Recognizing the helical surface of a DUF2384 protein

A surface that mixes nonpolar side chains, charges and exposed backbone carbonyls poses a double problem for a binder, which must cover the nonpolar parts while finding partners for the polar groups it strips of water. The site considered here, on a DUF2384 domain-containing protein from Hymenobacter, is such a surface, and the binder is a helical miniprotein of 65 residues. All structures and outcomes described are computed predictions, and none is an experimental measurement.

Target sequence: MTPYAFVDVLGGPSVVGEPIASDLQLVDVIQRGLQRKALDHLARRSHLPLPVLAAAVDLSVRTLQRYTPAQRLRADATDRLVQLATLYAEGFDLFGEDKFRHWMESSIPALGGRKPVELINTTVGIRMLRDIIGRIEHGVFG

Starting binder sequence: MLTKEELKKEMKKEFDKDYKDFPKLKKWGEEVLEMFLKIAREGGDIEDIKKRMIRLHKKNLKRLQ

Co-folded model of the target and the binder:
């Protein structure tokens, strides 16, 4: 998987606004805030319902609906959006899109039978899911 | 078309052969395959799962070298 593959999930360089070639550039993008339309691209790719996606980025549905597509999200909401998009980029690469969407809705023994979609409203939950995907990807060597 | 049982059989042979001295990798391979098969929805998914399992298997073999 290429570095910063989340950019594709968020609508590509035209939506993200700048090429990202380093973590320092990514910090700049997050601090500026991504446009709300980046979130719309994730919604289309993930099939997440709007209330779930709003909770994942720590916004109410009402607040999110007030944004125009060009308005920029807060830095903290952008940071969560990037983390979530990274999860989806990794999951899409490993599983394929349809199977990853299904995995997100499935009870997982590694999560004590919980569904991954239930954990994406916390950064800890997103990190846990990314760790599971990494262990699947890399066997016990990861 | 490839069935779930045929894929399990094929992958078990590959794991038994290539992970002979690595029982944790063999267990990992079996568990990952079962996870993919659990989330499969249609017959076409079995062929896609095989491709993905082979890709993961090749990555692990490179790491063993």
């Amino acid at each position: 998987m290429t570095p910063y593959a989340f950019v594709d999930v968020l609508g590509g360089p035209s939506v993200v606004g700048e090429p990202i070639a380093s973590d320092l550039q990514l910090v700049d993008v997050i601090q500026r805030g991504l446009q709300r339309k980046a979130l719309d691209h994730l919604a289309r790719r993930s099939h997440l319902p709007l209330p779930v996606l709003a909770a994942a980025v720590d916004l109410s549905v009402r607040t999110l609906q007030r944004y125009t597509p060009a308005q920029r999200l807060r830095a903290d909401a952008t940071d969560r959006l990037v983390q979530l998009a990274t999860l989806y980029a990794e999951g899409f690469d490993l599983f394929g899109e349809d199977k990853f969407r299904h995995w997100m809705e499935s009870s997982i023994p590694a999560l004590g039978g919980r569904k991954p979609v239930e954990l994406i409203n916390t950064t800890v939950g997103i990190r846990m899911l990314r760790d599971i995907i990494g262990r699947i990807e890399h066997g016990v060597f990861g | 078309m490839l069935t779930k049982e045929e894929l399990k059989k094929e992958m078990k042979k590959e794991f038994d052969k290539d992970y002979k001295d690595f029982p944790k990798l063999k267990k990992w391979g079996e568990e990952v395959l079962e996870m993919f098969l659990k989330i499969a929805r249609e017959g076409g998914d079995i062929e896609d799962i095989k491709k993905r399992m082979i890709r993961l298997h090749k990555k692990n073999l490179k790491r063993l070298q």

The binder's second helix initially lies against target Phe95, His102, Trp103 and Ile136, while its third runs past target Asp93, Leu94, Lys99, Glu137 and His138. Throughout, residues numbered up to 65 belong to the binder and higher numbers to the target. Each mutant is compared with the parent, the best design so far.

The substitution N60Q is expected to enhance affinity. Asn60, in the third helix, only grazes target His138, Gly139 and Phe141, and the longer Gln60 is similarly peripheral, beside Glu137, His138 and Gly139. Elsewhere, Arg55 gains a salt bridge to Asp93, while Asp45 loses its bridge to Lys99 and contact with Phe141 thins. These mixed changes give no clear explanation. The mutant becomes the parent.

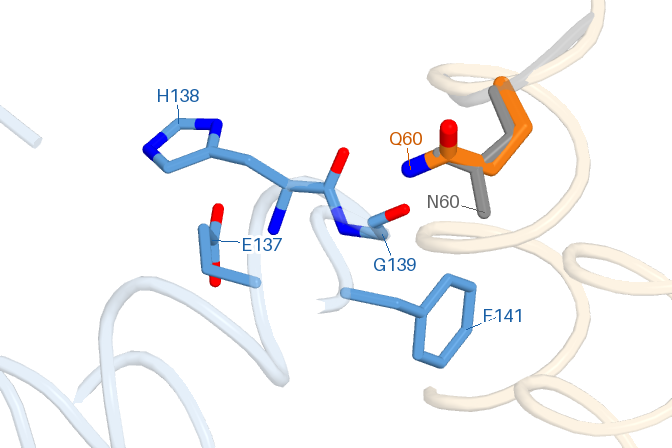
N60Q beside target Glu137, His138, Gly139 and Phe141, with the old side chain gray, the new one orange and target residues blue. The close-ups each come from a single predicted structure, whose polar contacts are dashed; a bond that most other predictions lack is treated as absent in the text.

E42K comes out ahead in the prediction and is carried forward. Glu42, in the loop between the second and third helices, has no steady partner, whereas Lys42 just reaches target Asp98. Removing a negative charge near that carboxylate plausibly helps. Asp45 also recovers its salt bridge to Lys99, and Phe36 gains contact with Leu94.

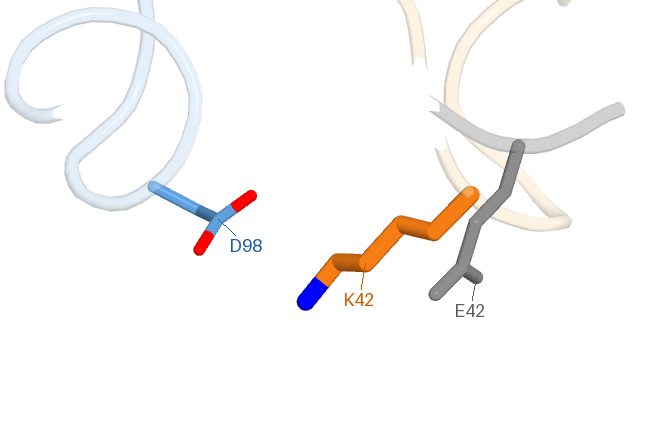
E42K near target Asp98.

With Q60S, predicted affinity is essentially unchanged, and the parent stays. In the parent's model, Gln60 now hydrogen-bonds to the backbone of target His138, while the short serine makes no lasting contact. That bond appears dispensable, perhaps because water can replace it at the rim of the site.

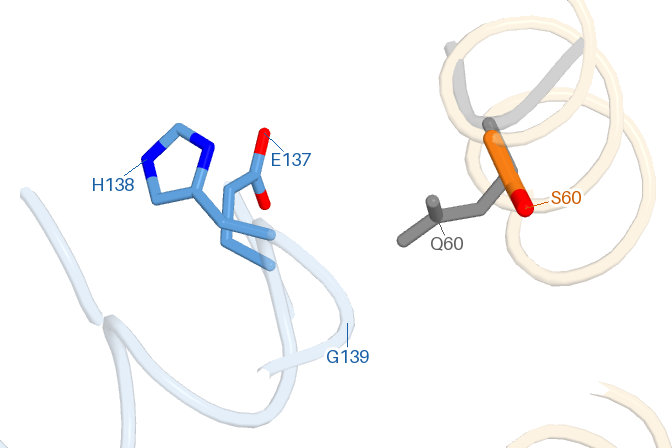
Q60S beside target Glu137, His138 and Gly139.

The combination of V32E, I39L and R63K falls far behind in the prediction. In the parent, Val32 rests on target Ile136, Ile39 sits among Phe95, Lys99, His102 and Trp103, and Arg63 hydrogen-bonds to His138 and the Glu137 backbone. The mutant cannot be placed reliably. A carboxylate against Ile136 could be costly, as could altered branching at position 39, but the three effects cannot be separated.

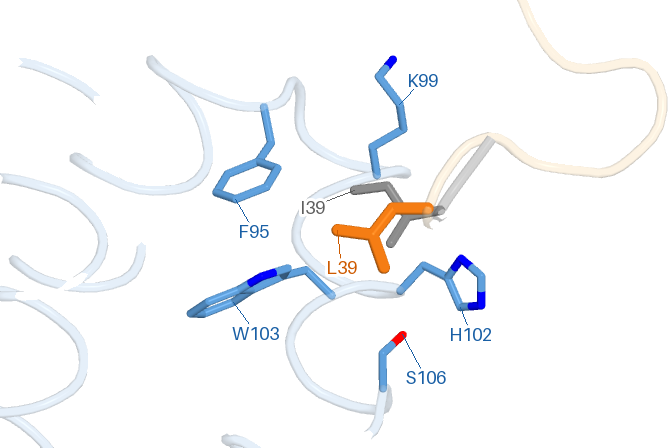
I39L, with the mutant laid onto the parent's pose, among target Phe95, Lys99, His102, Trp103 and Ser106.

I39S alone is expected to reduce affinity greatly. Serine remains near target Phe95, Lys99 and Trp103 but loses His102, and a small hydroxyl is a poor replacement for hydrocarbon among aromatic rings. The helix also seems to shift: Met35 leaves Phe95 for Ile108, and Trp28 loses its hydrogen bond to the Ile136 backbone. Position 39 probably helps seat the whole helix.

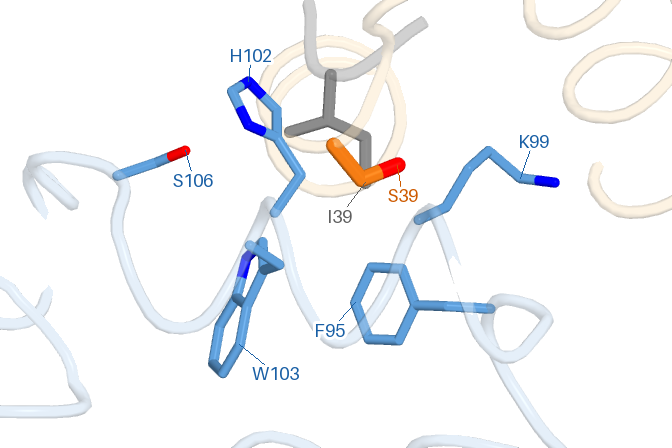
I39S among target Phe95, Lys99, His102, Trp103 and Ser106.

For F36L, the prediction is a large loss of affinity. Phe36, in the second helix, spans target Leu94 and Phe95, whereas leucine reaches only Phe95. Both side chains are nonpolar, so the breadth and flat shape of the ring are likely what matter.

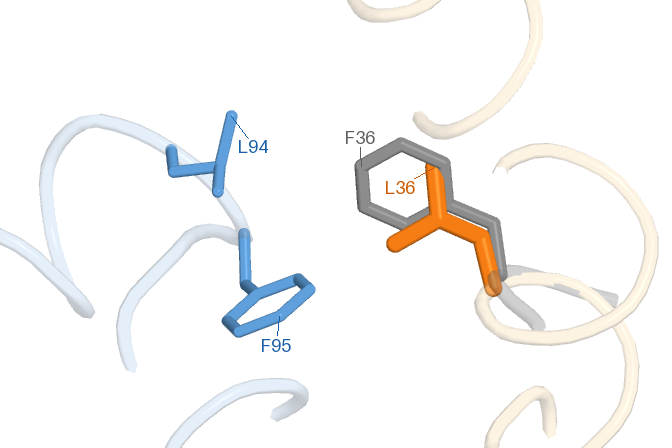
F36L against target Leu94 and Phe95.

Q60E comes out behind in the prediction. Glutamate trades the hydrogen bond to the backbone of target His138 for one to the backbone of Gly139. It matches glutamine in size, but it cannot donate to a carbonyl and brings negative charge near Glu137, which may account for the loss.

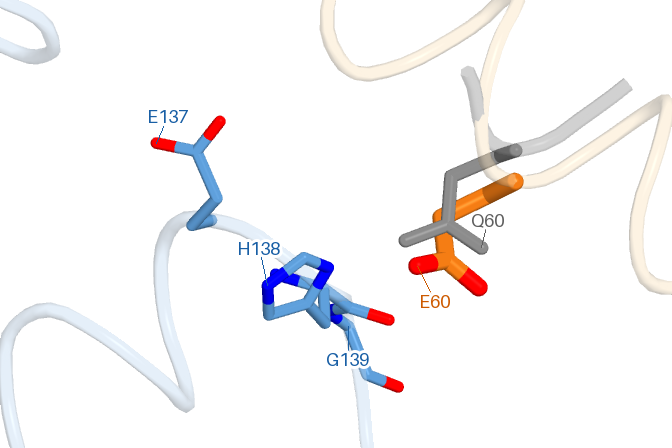
Q60E beside target Glu137, His138 and Gly139.

Together, K24I, R52H, K59R and Q60R are expected to reduce affinity sharply. In the parent, Lys24 brushes target Val140, Lys59 pairs with Glu137, and Gln60 bonds to His138. Arg52, in the third helix, lies against Leu94 and Phe95 and hydrogen-bonds to the backbone of Asp93, Leu94 and Phe95. The mutant has no dependable binding geometry. Histidine's shorter reach at position 52 is a reasonable suspect, though it is not isolated here.

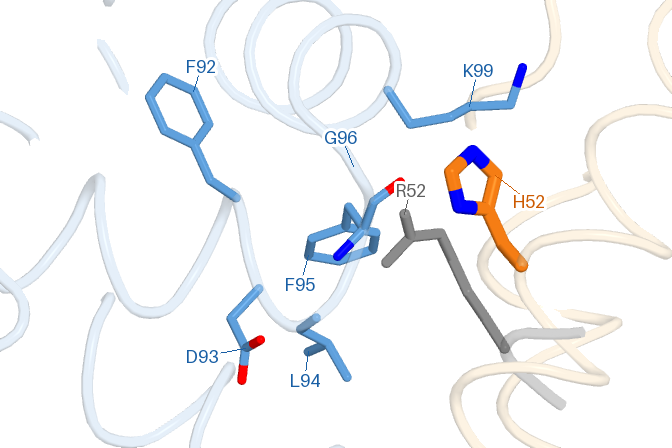
R52H beside the target stretch from Phe92 to Gly96, with Lys99.

A mutant carrying F22N, K42E, K51E and R55K is predicted to bind less well than the parent. Positions 22 and 51 have no steady target contact before or after. Lys55 loses the salt bridge and backbone hydrogen bond that arginine makes with target Asp93. Position 42 reverts to the glutamate that fared worse earlier, and Phe36 again loses Leu94. Either of the changes at 42 and 55 could contribute.

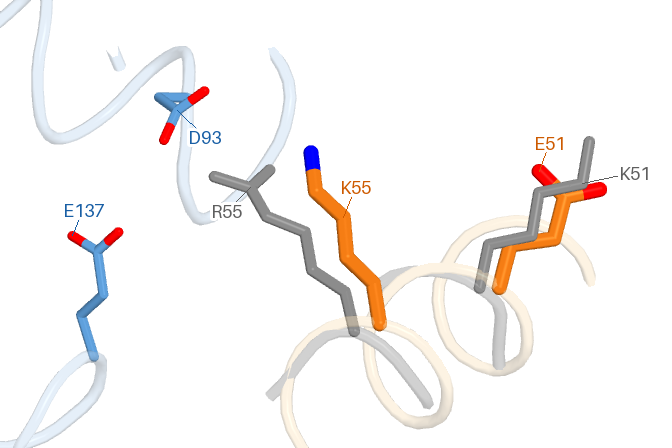
R55K and K51E, shown with target Asp93 and Glu137.

R52K comes out far behind in the prediction. Although the positive charge is preserved, the model no longer finds a convincing placement for the binder. Arginine's flat guanidinium can donate to several carbonyls at once, here those of target Asp93, Leu94 and Phe95 at the end of a helix. Lysine's compact ammonium group presumably cannot span them, and the same limitation would fit the earlier histidine.

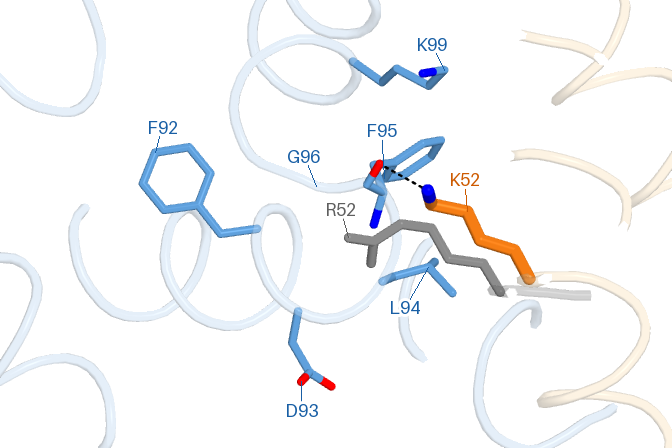
R52K beside the target stretch from Phe92 to Gly96, with Lys99.

R63H leaves the prediction about level, and the parent is retained. Arg63 lies against target His138 and hydrogen-bonds to it and to the Glu137 backbone, while histidine keeps none of this. Near the binder's C-terminus, these interactions seem to contribute little, in contrast to those of Arg52.

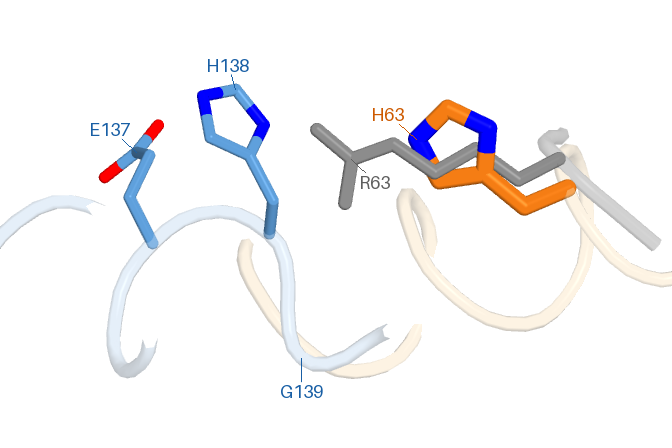
R63H beside target Glu137, His138 and Gly139.

Q60L is expected to reduce affinity. Leucine gives up the backbone hydrogen bond and only skims target His138 and Gly139. Since serine loses that bond without penalty, the likelier cost is a nonpolar group beside polar backbone. Polarity cannot be the whole account, however, because asparagine also trails glutamine.

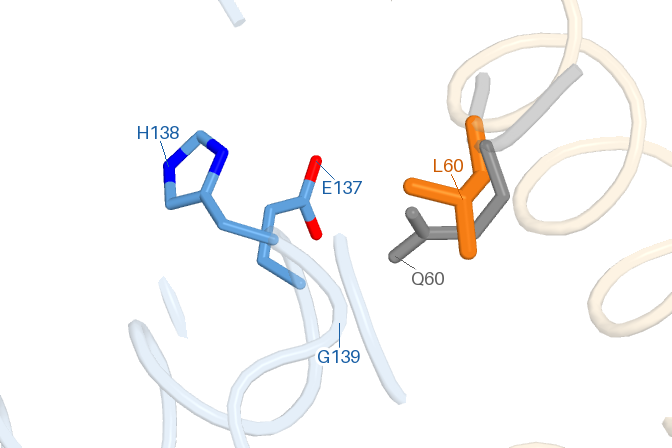
Q60L beside target Glu137, His138 and Gly139.

The set D48P, R55A, L56P and K59E brings a steep drop in predicted affinity. In the parent, Asp48, Arg55 and Lys59 form salt bridges with target Lys99, Asp93 and Glu137 respectively, and Leu56 touches Leu94 and Glu137. The mutant's position on the target is uncertain. Its prolines probably disrupt the third helix, and Glu59 would face a like charge, so no single cause can be assigned.

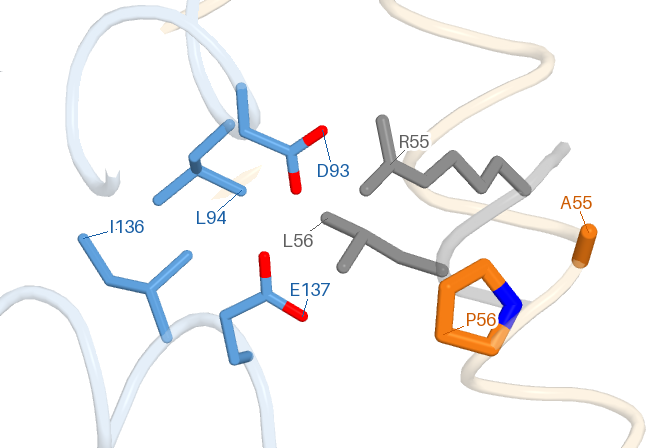
L56P and R55A, with the mutant laid onto the parent's pose, near target Asp93, Leu94, Ile136 and Glu137.

I39V, G43P and K51E together are expected to enhance affinity, and this mutant becomes the parent. Val39 keeps isoleucine's contacts with target Phe95, Lys99, His102 and Trp103 and adds a backbone hydrogen bond to His102. Neither position 43 nor 51 has a steady target contact, before or after. The smaller branched side chain may let the helix settle closer, or proline may stiffen the loop, but the gain belongs to the group.

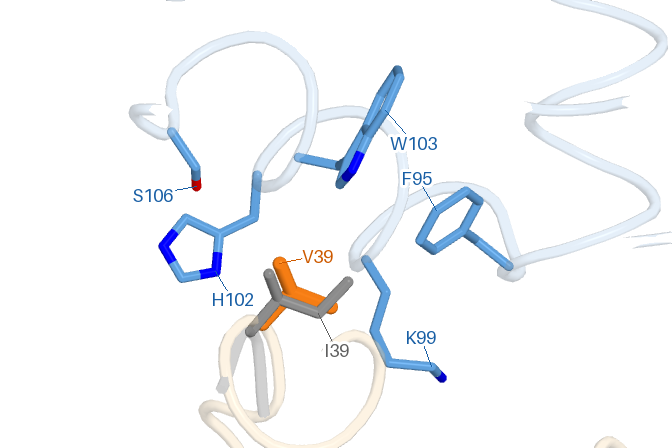
I39V among target Phe95, Lys99, His102, Trp103 and Ser106.

With D48E, I49W and K59H, the design drops well behind in the prediction, by a large margin. In the parent, Asp48 pairs with target Lys99, Ile49 lies against that same lysine, and Lys59 pairs with Glu137. No reliable complex emerges for the mutant. The bulky indole may crowd Lys99, although changes to both salt bridges could also matter.

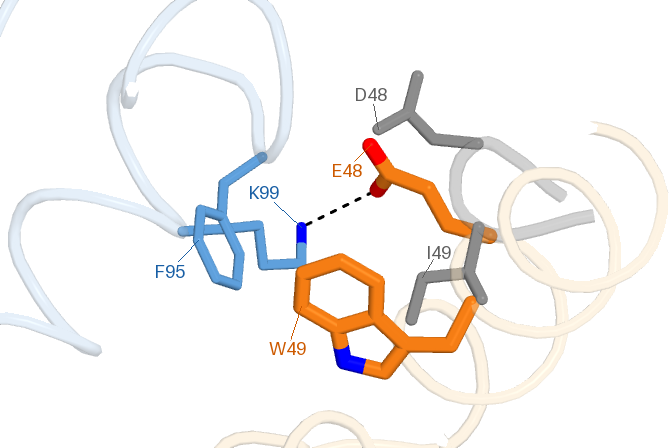
I49W and D48E near target Phe95 and Lys99.

D21K makes no appreciable difference to predicted affinity and is not kept. Position 21, in the first helix, has no steady target contact with either charge. Some polar contacts rearrange elsewhere, with Lys59 gaining a hydrogen bond to target His138 and Arg55 losing one to the Asp93 backbone, to no net effect.

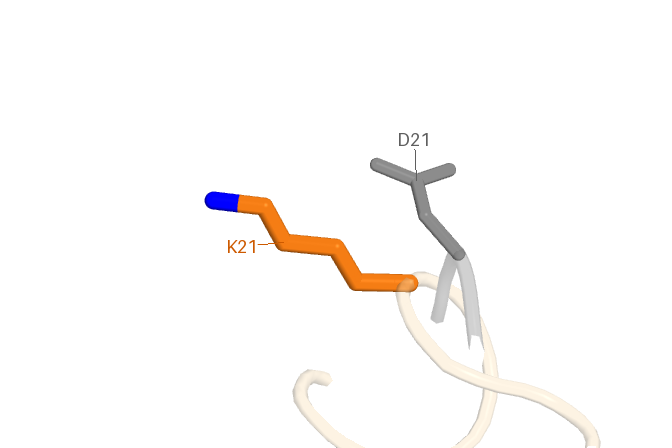
D21K, with no target residue close enough to be drawn.

The mutant with D16A, F22Y, M35V and K42M comes out ahead in the prediction and replaces the parent. Positions 16 and 22 remain out of steady contact. Val35 keeps target Phe95 but gives up methionine's contacts with Trp103 and Ile136. Met42 lies against Asp98, as lysine does in the parent, and neighboring Arg41 gains a salt bridge to that aspartate. A positive charge at 42 thus seems unnecessary in this setting, though the source of the gain is unresolved.

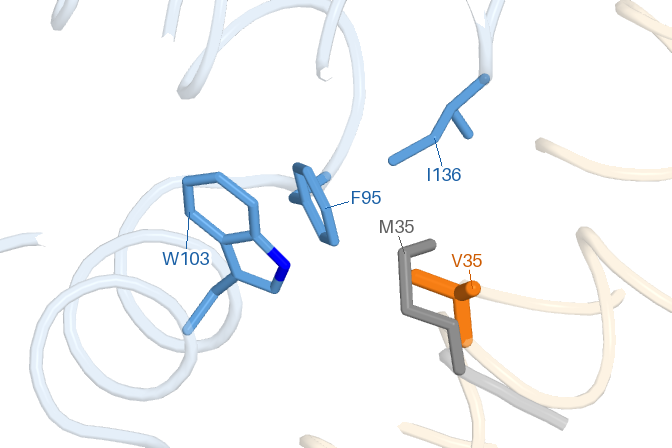
M35V near target Phe95, Trp103 and Ile136.

I49Y is expected to reduce affinity severely. Ile49, in the third helix, rests against target Lys99, and with tyrosine the binder has no well-defined placement. Taken with the tryptophan mutant, this suggests that the space suits a compact aliphatic side chain and is too tight for a large ring.

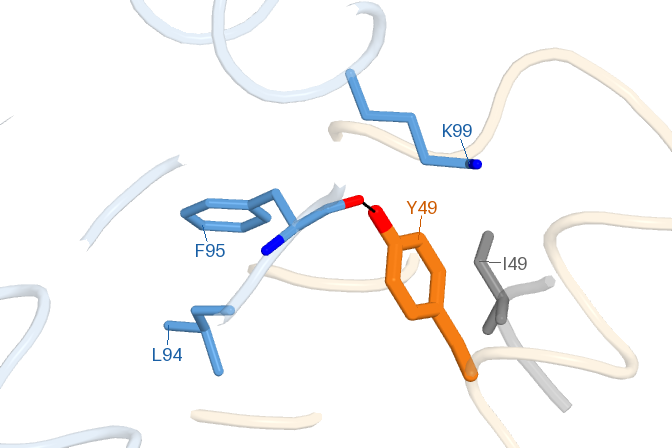
I49Y near target Leu94, Phe95 and Lys99.

The best design overall therefore carries D16A, F22Y, M35V, I39V, E42M, G43P, K51E and N60Q. It comes out far ahead of the starting binder in the prediction, and its interface is modelled with confidence.

Final binder sequence: MLTKEELKKEMKKEFAKDYKDYPKLKKWGEEVLEVFLKVARMPGDIEDIKERMIRLHKKQLKRLQ

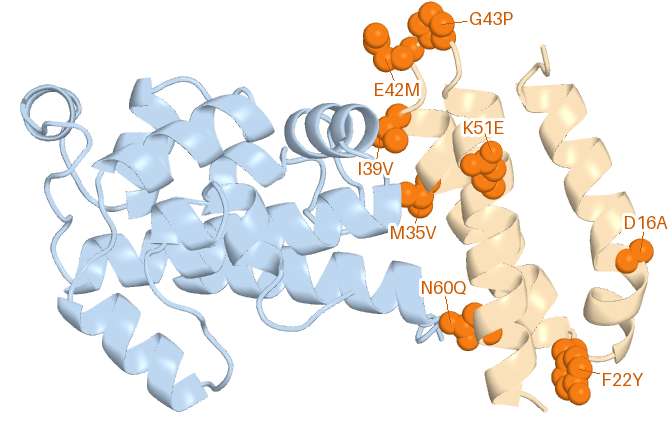
The final complex, with the target pale blue, the binder pale orange and the side chains that differ from the start as orange spheres.

The predictions favor a binder that closely fits the region around target Leu94, Phe95 and Lys99. They call for arginine at binder position 52 to meet the backbone carbonyls, phenylalanine at 36 to cover Leu94 and Phe95, valine or isoleucine at 39 against Phe95, His102 and Trp103, and isoleucine at 49 beside Lys99. Around this core, the best design keeps Trp28 and Val32 at target Ile136, and sets Asp45 and Asp48 against Lys99, Arg41 against Asp98 and Lys59 against Glu137, although none of these is tested singly. The rim is more permissive, accepting glutamine or serine at 60, arginine or histidine at 63, and lysine or methionine at 42.

The predictions disfavor lysine at 52, leucine at 36, serine at 39, large aromatic rings at 49, glutamate at 42, and glutamate or leucine at 60. Proline within the third helix is probably best avoided too. At the center of this site, matching charge or hydrophobicity appears insufficient unless the shape of the side chain matches as well.